Engineer: The target is a bacterial protein N-acetyltransferase of the RimJ/RimL family.

Target sequence: MTRTARLQLRPVASGDAACVFAIYGDPATNTFNPAGPLPDQATADHVLETWLACWRNHGFGPWAVSTNDEPAHVIGFGGLSHYDYGGVNRINLGYRFAVEAWGRGYATEVARAALENAFGALRLDDVYALVRPDHAASIRVLEKVGMRRFGTLDDAPPLAESLVFVAARAAFHPGSTSLRTAS

Starting minibinder sequence: MTRKERDDAADDADAYEIARAMRRNGNTVELRITEADGLVYYNYYYRYPGQRRQRRLTIFRDAA

In silico complex, binder last:
């Protein structure tokens, strides 16, 4: 269990499958997702199984996110995972929230907590993130937590390439993850 | 400073290792290194096994 100022972050559990579908199956949360919303509960069950396996195999993975005021009400998912960056596996930062949770800075809190965990307890070397070039809100989150532009990846042809962001443990300073402070 | 400085050599070595890792996973990969506007671009043109579509990964670093 990890906590931020306003959030509780716990490993995903087998009981989260309905919440996974409610959030990842919602067309509103998939505006910038080329694959579109999850089509059914069975697909969401499979996604959750992949996340549970990440925790079993690596000791880190996606969190289920709730507020401190309503710890039983999951409002989103986010954290670290493994992801294929052009044929090479990397540690990936991702997050997604129910529409009701948007506009409150929760993504920034989760992203910051994920980086602190990656570079602190987990001692990982680097964390990467992919973001659609037109997803301005998500780009701002990555910038706020001190990630920097690293490159591009053709992950959804024929669409424009995604932006690749990175944070490195060697450059990371807890409490100083503001934009461009390392420059 | 020139592109042959020790820092450029280390960045180049990392880029070649990435290309080797992609090849170990079965991809066809061509790495092209270019430089413009104070940035060095590491362009990986790759194809997944059995696919004809070429894809690109670009990594850029400050040259200044």
């Amino acid at each position: 269990m990890t906590r931020t100022a306003r959030l509780q972050l716990r490993p995903v559990a087998s009981g989260d499958a309905a919440c996974v579908f409610a959030i990842y199956g919602d067309p509103a949360t998939n505006t910038f997702n080329p694959a579109g919303p999850l089509p059914d509960q069975a697909t969401a069950d499979h996604v959750l199984e992949t996340w549970l396996a990440c925790w079993r195999n690596h000791g880190f993975g996606p969190w289920a996110v709730s507020t401190n005021d309503e710890p039983a009400h999951v409002i989103g998912f986010g954290g670290l995972s493994h992801y294929d960056y052009g044929g090479v596996n990397r540690i990936n930062l991702g997050y997604r929230f129910a529409v009701e949770a948007w506009g409150r800075g929760y993504a920034t809190e989760v992203a910051r907590a994920a980086l602190e965990n990656a570079f602190g307890a987990l001692r990982l070397d680097d964390v990467y993130a992919l973001v659609r070039p037109d997803h301005a809100a998500s780009i701002r989150v990555l910038e706020k937590v001190g990630m920097r532009r690293f490159g591009t990846l053709d992950d959804a042809p024929p669409l424009a390439e995604s932006l690749v962001f990175v944070a490195a443990r060697a450059a990371f300073h807890p409490g100083s993850t503001s934009l461009r402070t390392a420059s | 400073m020139t592109r042959k400085e020790r820092d450029d050599a280390a960045d180049d070595a990392d880029a070649y290792e990435i290309a080797r890792a992609m090849r170990r996973n079965g991809n066809t990969v061509e790495l092209r290194i270019t430089e413009a506007d104070g940035l060095v671009y590491y362009n990986y043109y790759y194809r997944y096994p059995g696919q004809r579509r070429q894809r690109r990964l670009t990594i850029f670093r400050d040259a200044a």

Analyst: All structures and effects on binding here are a prediction model's guesses, presumably reasonable but not measured.

Engineer: Does Ala21Glu, in the binder's first helix, favour or disfavour binding?

Analyst: It is predicted to favour binding. Alanine only grazes the target's Gly87 and Val88, while the longer glutamate rests against Val88, though that contact alone may not explain the gain. The edit enters the template, the best design so far, on which each round builds.

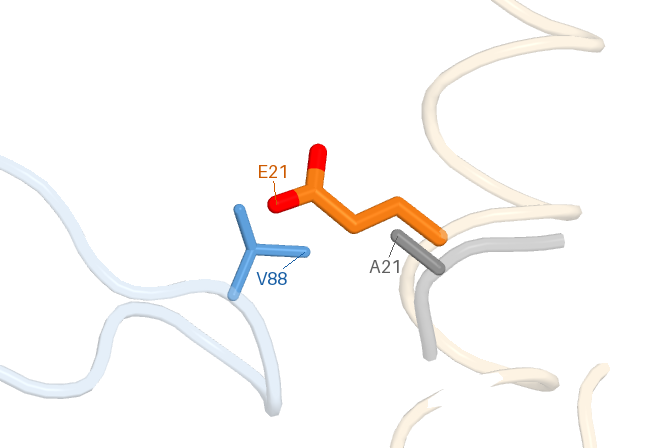
Ala21Glu beside target Val88, with the old side chain gray, the new one orange and target residues blue. Only one of the repeated predictions is pictured each time, with dashes for its possible hydrogen bonds; the text counts only contacts that most of the models share.

Engineer: True or false: relative to the template, Phe60Trp in the binder's third strand would favour binding.

Analyst: False; predicted binding is about the same. Both residues make a backbone hydrogen bond with target Phe150 and lie against it and Gly151. The larger ring also reaches target Thr152, to no evident benefit, so phenylalanine stays.

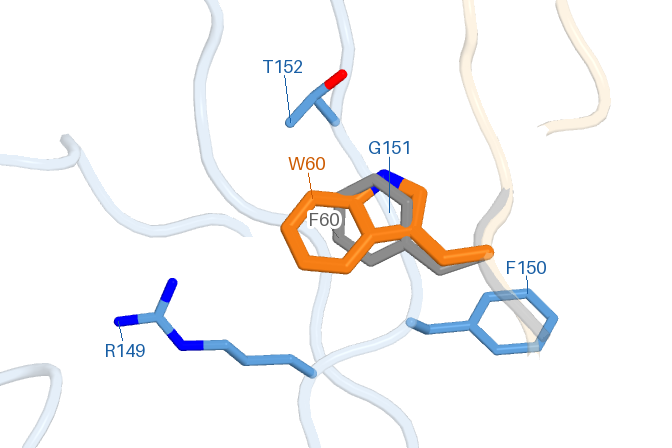
Phe60Trp with target Arg149, Phe150, Gly151 and Thr152.

Engineer: Would Tyr46Phe, in the second strand, hurt the binder's grip?

Analyst: No, it is expected to improve it. The ring keeps its contact with target Gly86 and adds target Leu153, whose hydrophobic side chain probably suits a ring without a hydroxyl. Nearby, binder Tyr48 gains contact with that glycine and binder Met22 loses it. Phe46 joins the template.

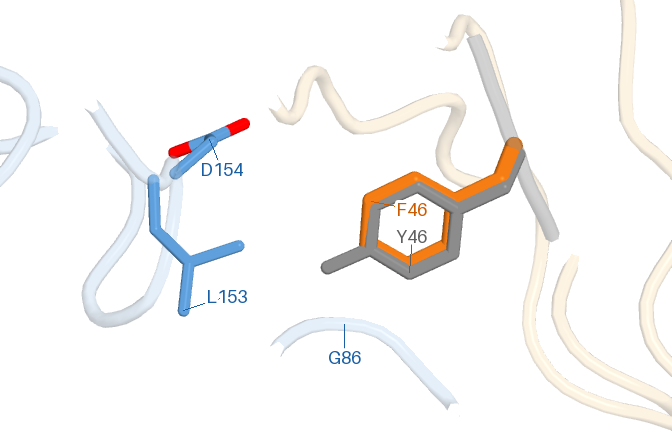
Tyr46Phe with target Gly86, Leu153 and Asp154.

Engineer: Explain what Tyr16His, in the first helix, does to binding.

Analyst: It leaves modelled binding essentially unchanged. Neither ring has a lasting contact with the target, which may be why the swap matters so little. The template keeps tyrosine.

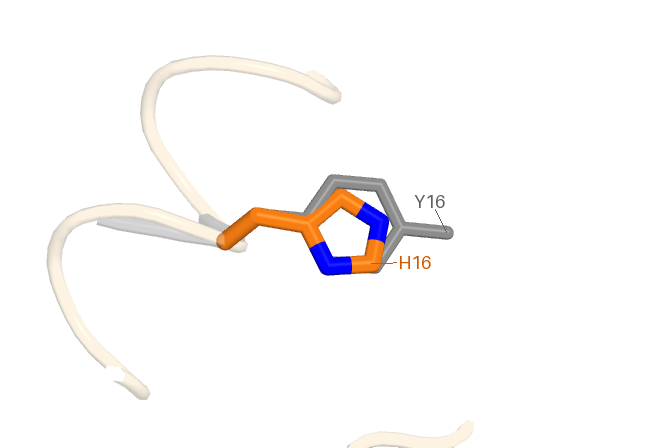
Tyr16His, with no target residue near enough to draw.

Engineer: Is the Arg56Phe variant, in the third strand, going to bind worse?

Analyst: Yes, far worse in the prediction. Arginine pairs its backbone with target Asp154 and forms a salt bridge with target Glu161. Phenylalanine cannot supply that charge, but the variant cannot be placed reliably on the target, so its contacts are unknown. Arginine stays.

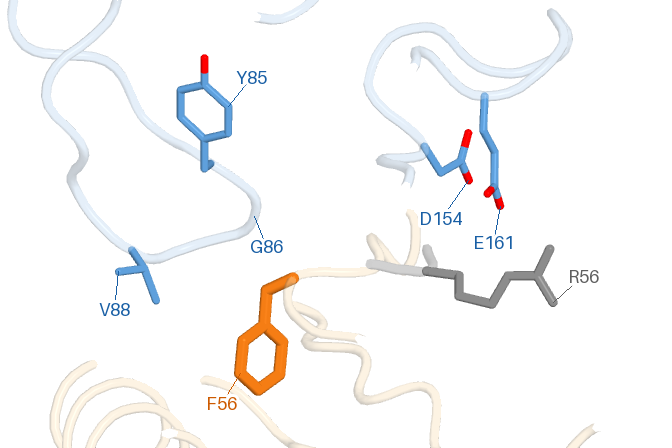
Arg56Phe laid onto the template's pose, near target Tyr85, Asp154 and Glu161.

Engineer: Does Ala10Asp, in the first helix, represent an improvement?

Analyst: No; computed binding is neither better nor worse. Neither residue touches the target consistently, so the added charge appears to have no partner there. The edit is left out.

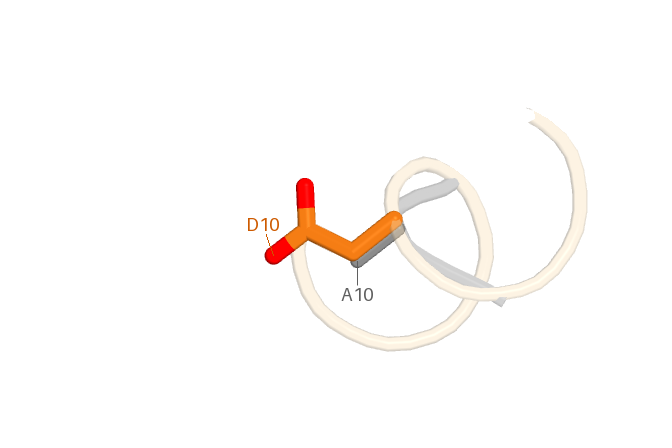
Ala10Asp, with no target residue within drawing range.

Engineer: Comment on whether Asn27Leu, in a binder loop, favours or disfavours binding.

Analyst: The prediction is that it favours binding. Asparagine only brushes target Gly87, whereas leucine settles against it. Glycine leaves its backbone exposed, and a nonpolar side chain plausibly covers that well. Although binder Tyr48 loses contact with target Gly86, Leu27 is carried forward.

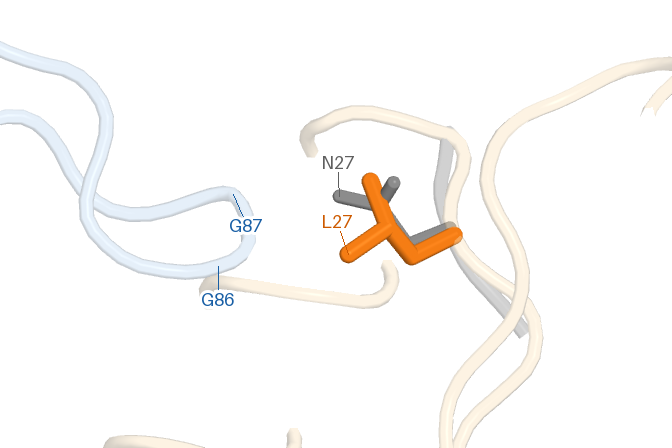
Asn27Leu with target Gly86 and Gly87.

Engineer: True or false: Glu21Val, back in the first helix, would favour binding.

Analyst: False; modelled binding is largely unaffected. Valine makes only glancing contact with target Val88, where glutamate sits closely, yet does about as well. That contact therefore doesn't explain glutamate's advantage over alanine. The template retains Glu21.

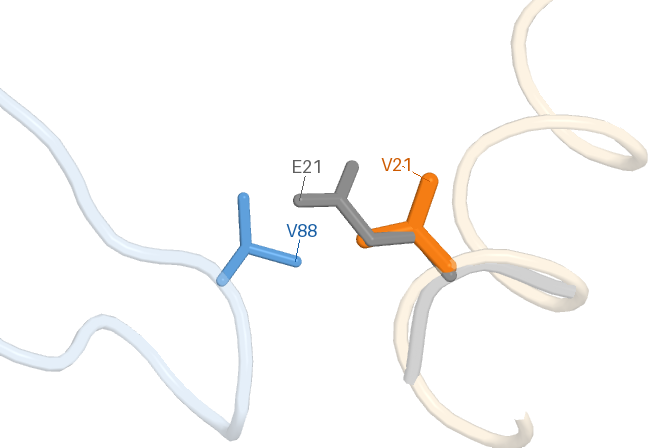
Glu21Val beside target Val88.

Engineer: Would Leu57Tyr, in the third strand, hurt the binder's grip?

Analyst: Yes, it is predicted to weaken binding. Tyrosine keeps leucine's contact with target Leu153 and adds a hydrogen bond to target Arg90, but binder Glu21 loses its hold on target Val88. The bulkier, more polar ring may cost more in fit than its hydrogen bond returns. Leucine stays.

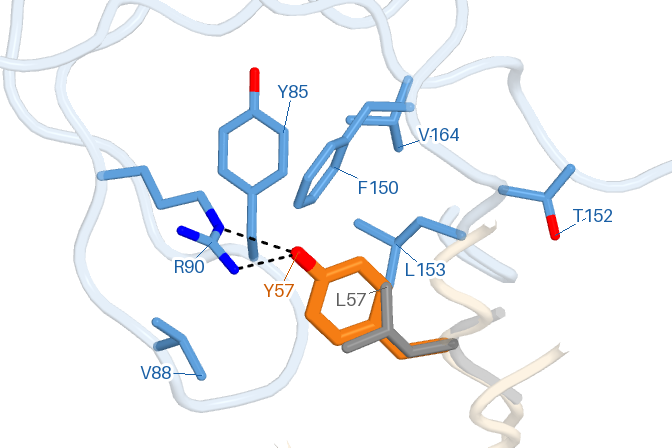
Leu57Tyr among target residues including Val88, Arg90 and Leu153.

Engineer: What does Asp11Phe, in the first helix, do to binding?

Analyst: It enhances predicted binding. Aspartate has no stable target contact, while phenylalanine just reaches target Phe150, and binder Met22 regains target Gly86. A hydrophobic ring may be a better neighbour for the target's ring than a charge is, though so light a touch is only a partial explanation. Phe11 enters the template.

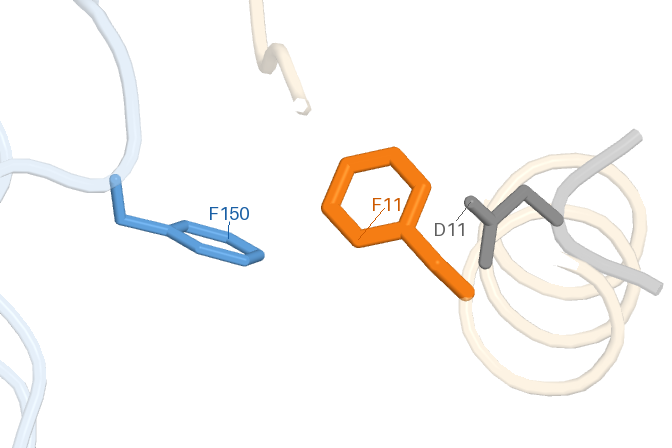
Asp11Phe beside target Phe150.

Engineer: Is Leu57Pro, in the third strand, going to make binding worse?

Analyst: Yes, it is expected to be far worse. Leucine lies against target Leu153, while the proline variant has no dependable bound arrangement. Proline lacks a backbone amide hydrogen and may distort the strand whose neighbouring residues pair with the target. The template is unchanged.

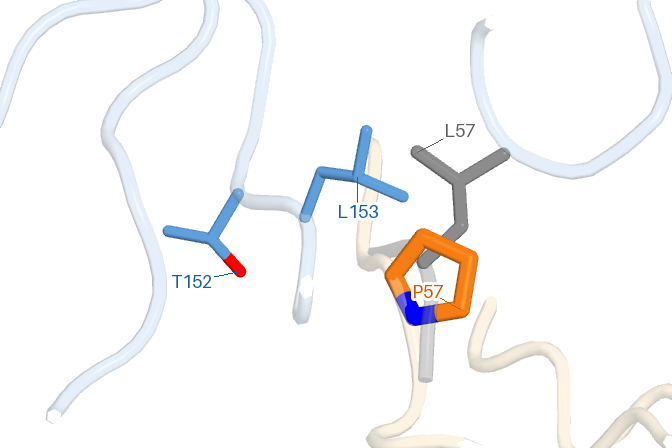
Leu57Pro laid onto the template's pose, with target Thr152 and Leu153.

Engineer: Does Tyr48Gln, in a binder loop, represent an improvement?

Analyst: No, a large predicted regression. In this template, tyrosine hydrogen-bonds to target Asp84 and covers target Gly86; glutamine hardly reaches the aspartate. Binder Met22 also loses that glycine, and a new salt bridge from binder Glu21 to target Arg90 does not compensate. Tyrosine seems to supply both reach and a flat surface, and it stays.

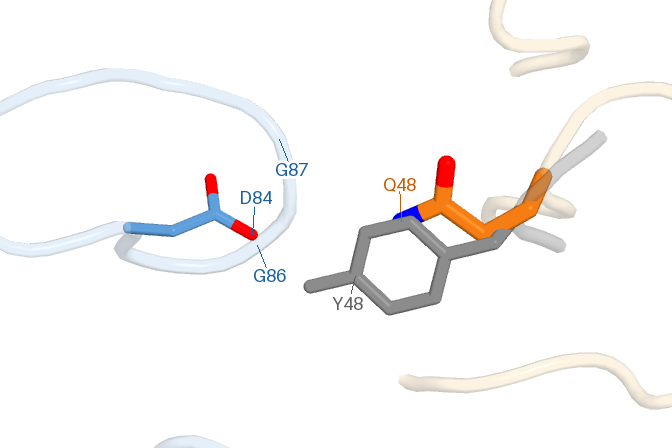
Tyr48Gln with target Asp84, Gly86 and Gly87.

Engineer: Does Arg56Met, in the third strand, favour or disfavour binding?

Analyst: It disfavours binding in the model. Methionine preserves the backbone bond to target Asp154 but loses both the packing and the salt bridge with target Glu161. Together with the phenylalanine round, this suggests that the positive charge matters, so the template keeps arginine.

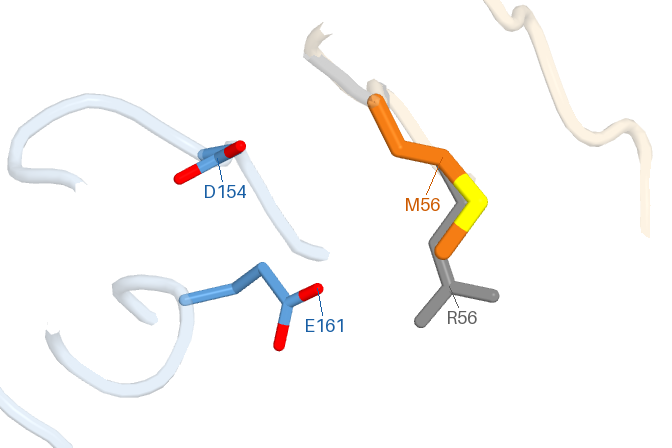
Arg56Met with target Asp154 and Glu161.

Engineer: True or false: on the current template, Phe60Trp would favour binding.

Analyst: False; computed binding is again about equal. Phenylalanine contacts target Arg149, Phe150 and Gly151, with a backbone bond to Phe150. Tryptophan lies over target Gly151 and Thr152 without that bond. The contacts don't explain why this costs nothing apparent. Phenylalanine remains.

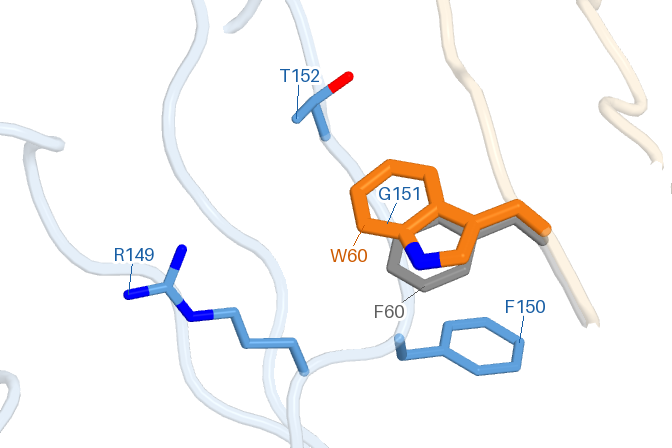
Phe60Trp on the current template, with target Arg149, Phe150, Gly151 and Thr152.

Engineer: Would Leu57Asn hurt the binder's grip?

Analyst: Yes, it would greatly weaken predicted binding. Asparagine still touches target Leu153, but binder Phe46 loses that leucine and binder Met22 loses target Gly86. A polar amide, though close to leucine in size, probably unsettles this hydrophobic cluster. The edit is dropped.

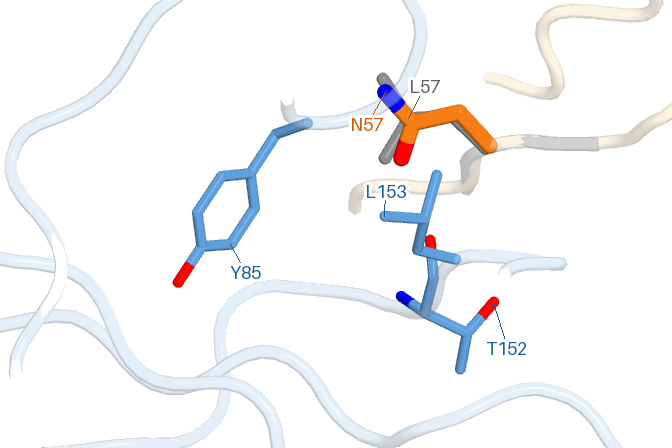
Leu57Asn with target Tyr85, Thr152 and Leu153.

Engineer: Explain what Thr58Tyr, next along that strand, does to binding.

Analyst: It impairs modelled binding. The backbone bond with target Thr152 persists, and the ring adds contact with target Gly151 and Thr152, so the contacts don't account for the decline. Threonine's branched side chain may support the strand better, and it is kept.

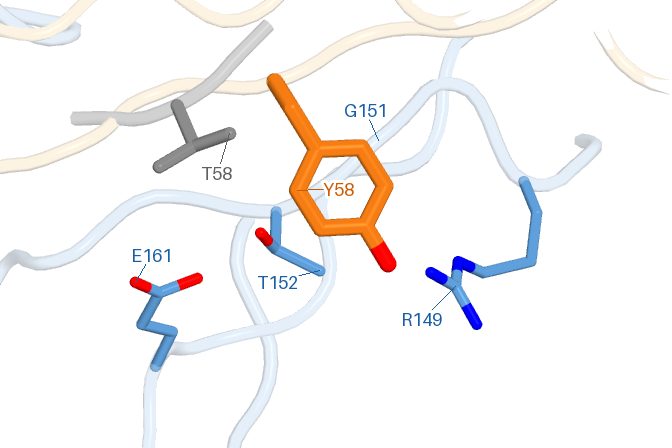
Thr58Tyr with target Arg149, Gly151, Thr152 and Glu161.

Engineer: Is the loop variant Leu27Arg going to bind worse?

Analyst: Yes, far worse by prediction. Arginine touches target Gly87 as leucine does and even adds a salt bridge to target Asp84, so the contacts give no clear cause. Perhaps the charge is costly to bury, or competes with binder Tyr48 for that aspartate. Leucine stays.

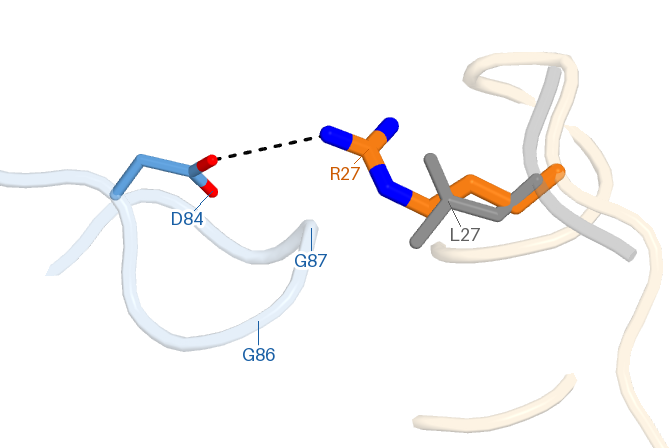
Leu27Arg with target Asp84, Gly86 and Gly87.

Engineer: Which design ranks best overall?

Analyst: The one carrying Asp11Phe, Ala21Glu, Asn27Leu and Tyr46Phe. It is predicted to bind far better than the start, with a confidently modelled interface.

Its sequence is: MTRKERDDAAFDADAYEIAREMRRNGLTVELRITEADGLVYYNYYFRYPGQRRQRRLTIFRDAA

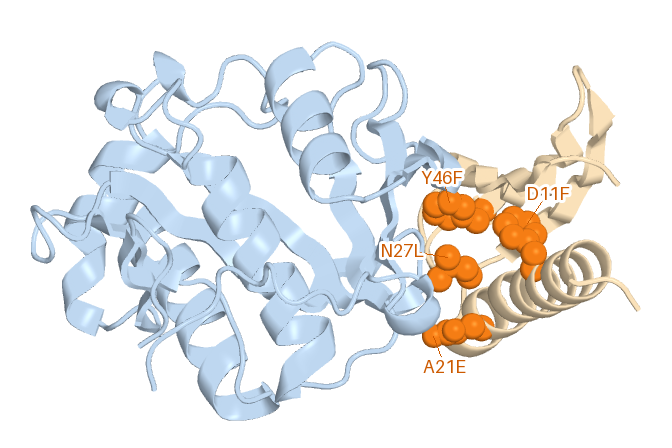
The final complex, with the target pale blue, the binder pale orange and side chains that differ from the start as orange spheres.

Engineer: What does this target want from a binder?

Analyst: The predictions favour a strand that pairs backbones with it, joining binder Arg56, Thr58 and Phe60 to target Asp154, Thr152 and Phe150 respectively. Along that binder strand, they prefer a positive side chain at 56 for target Glu161, an aliphatic leucine at 57 for target Leu153, and compact threonine at 58. Either phenylalanine or tryptophan serves at 60.

They also favour covering the target's Gly86 and Gly87 loop with the binder's nonpolar Phe46 and Leu27, and with binder Tyr48, which hydrogen-bonds to target Asp84. In the binder's helix, phenylalanine beats aspartate at 11, glutamate and valine do similarly at 21, and the edits tried at 10 and 16 matter little.

The predictions argue against removing the binder's charge at 56, placing proline or polar groups at 57, putting a large ring at 58, trading the ring at 48 for an amide, or adding a positive charge at 27. A new hydrogen bond or salt bridge is not enough to make such edits favourable.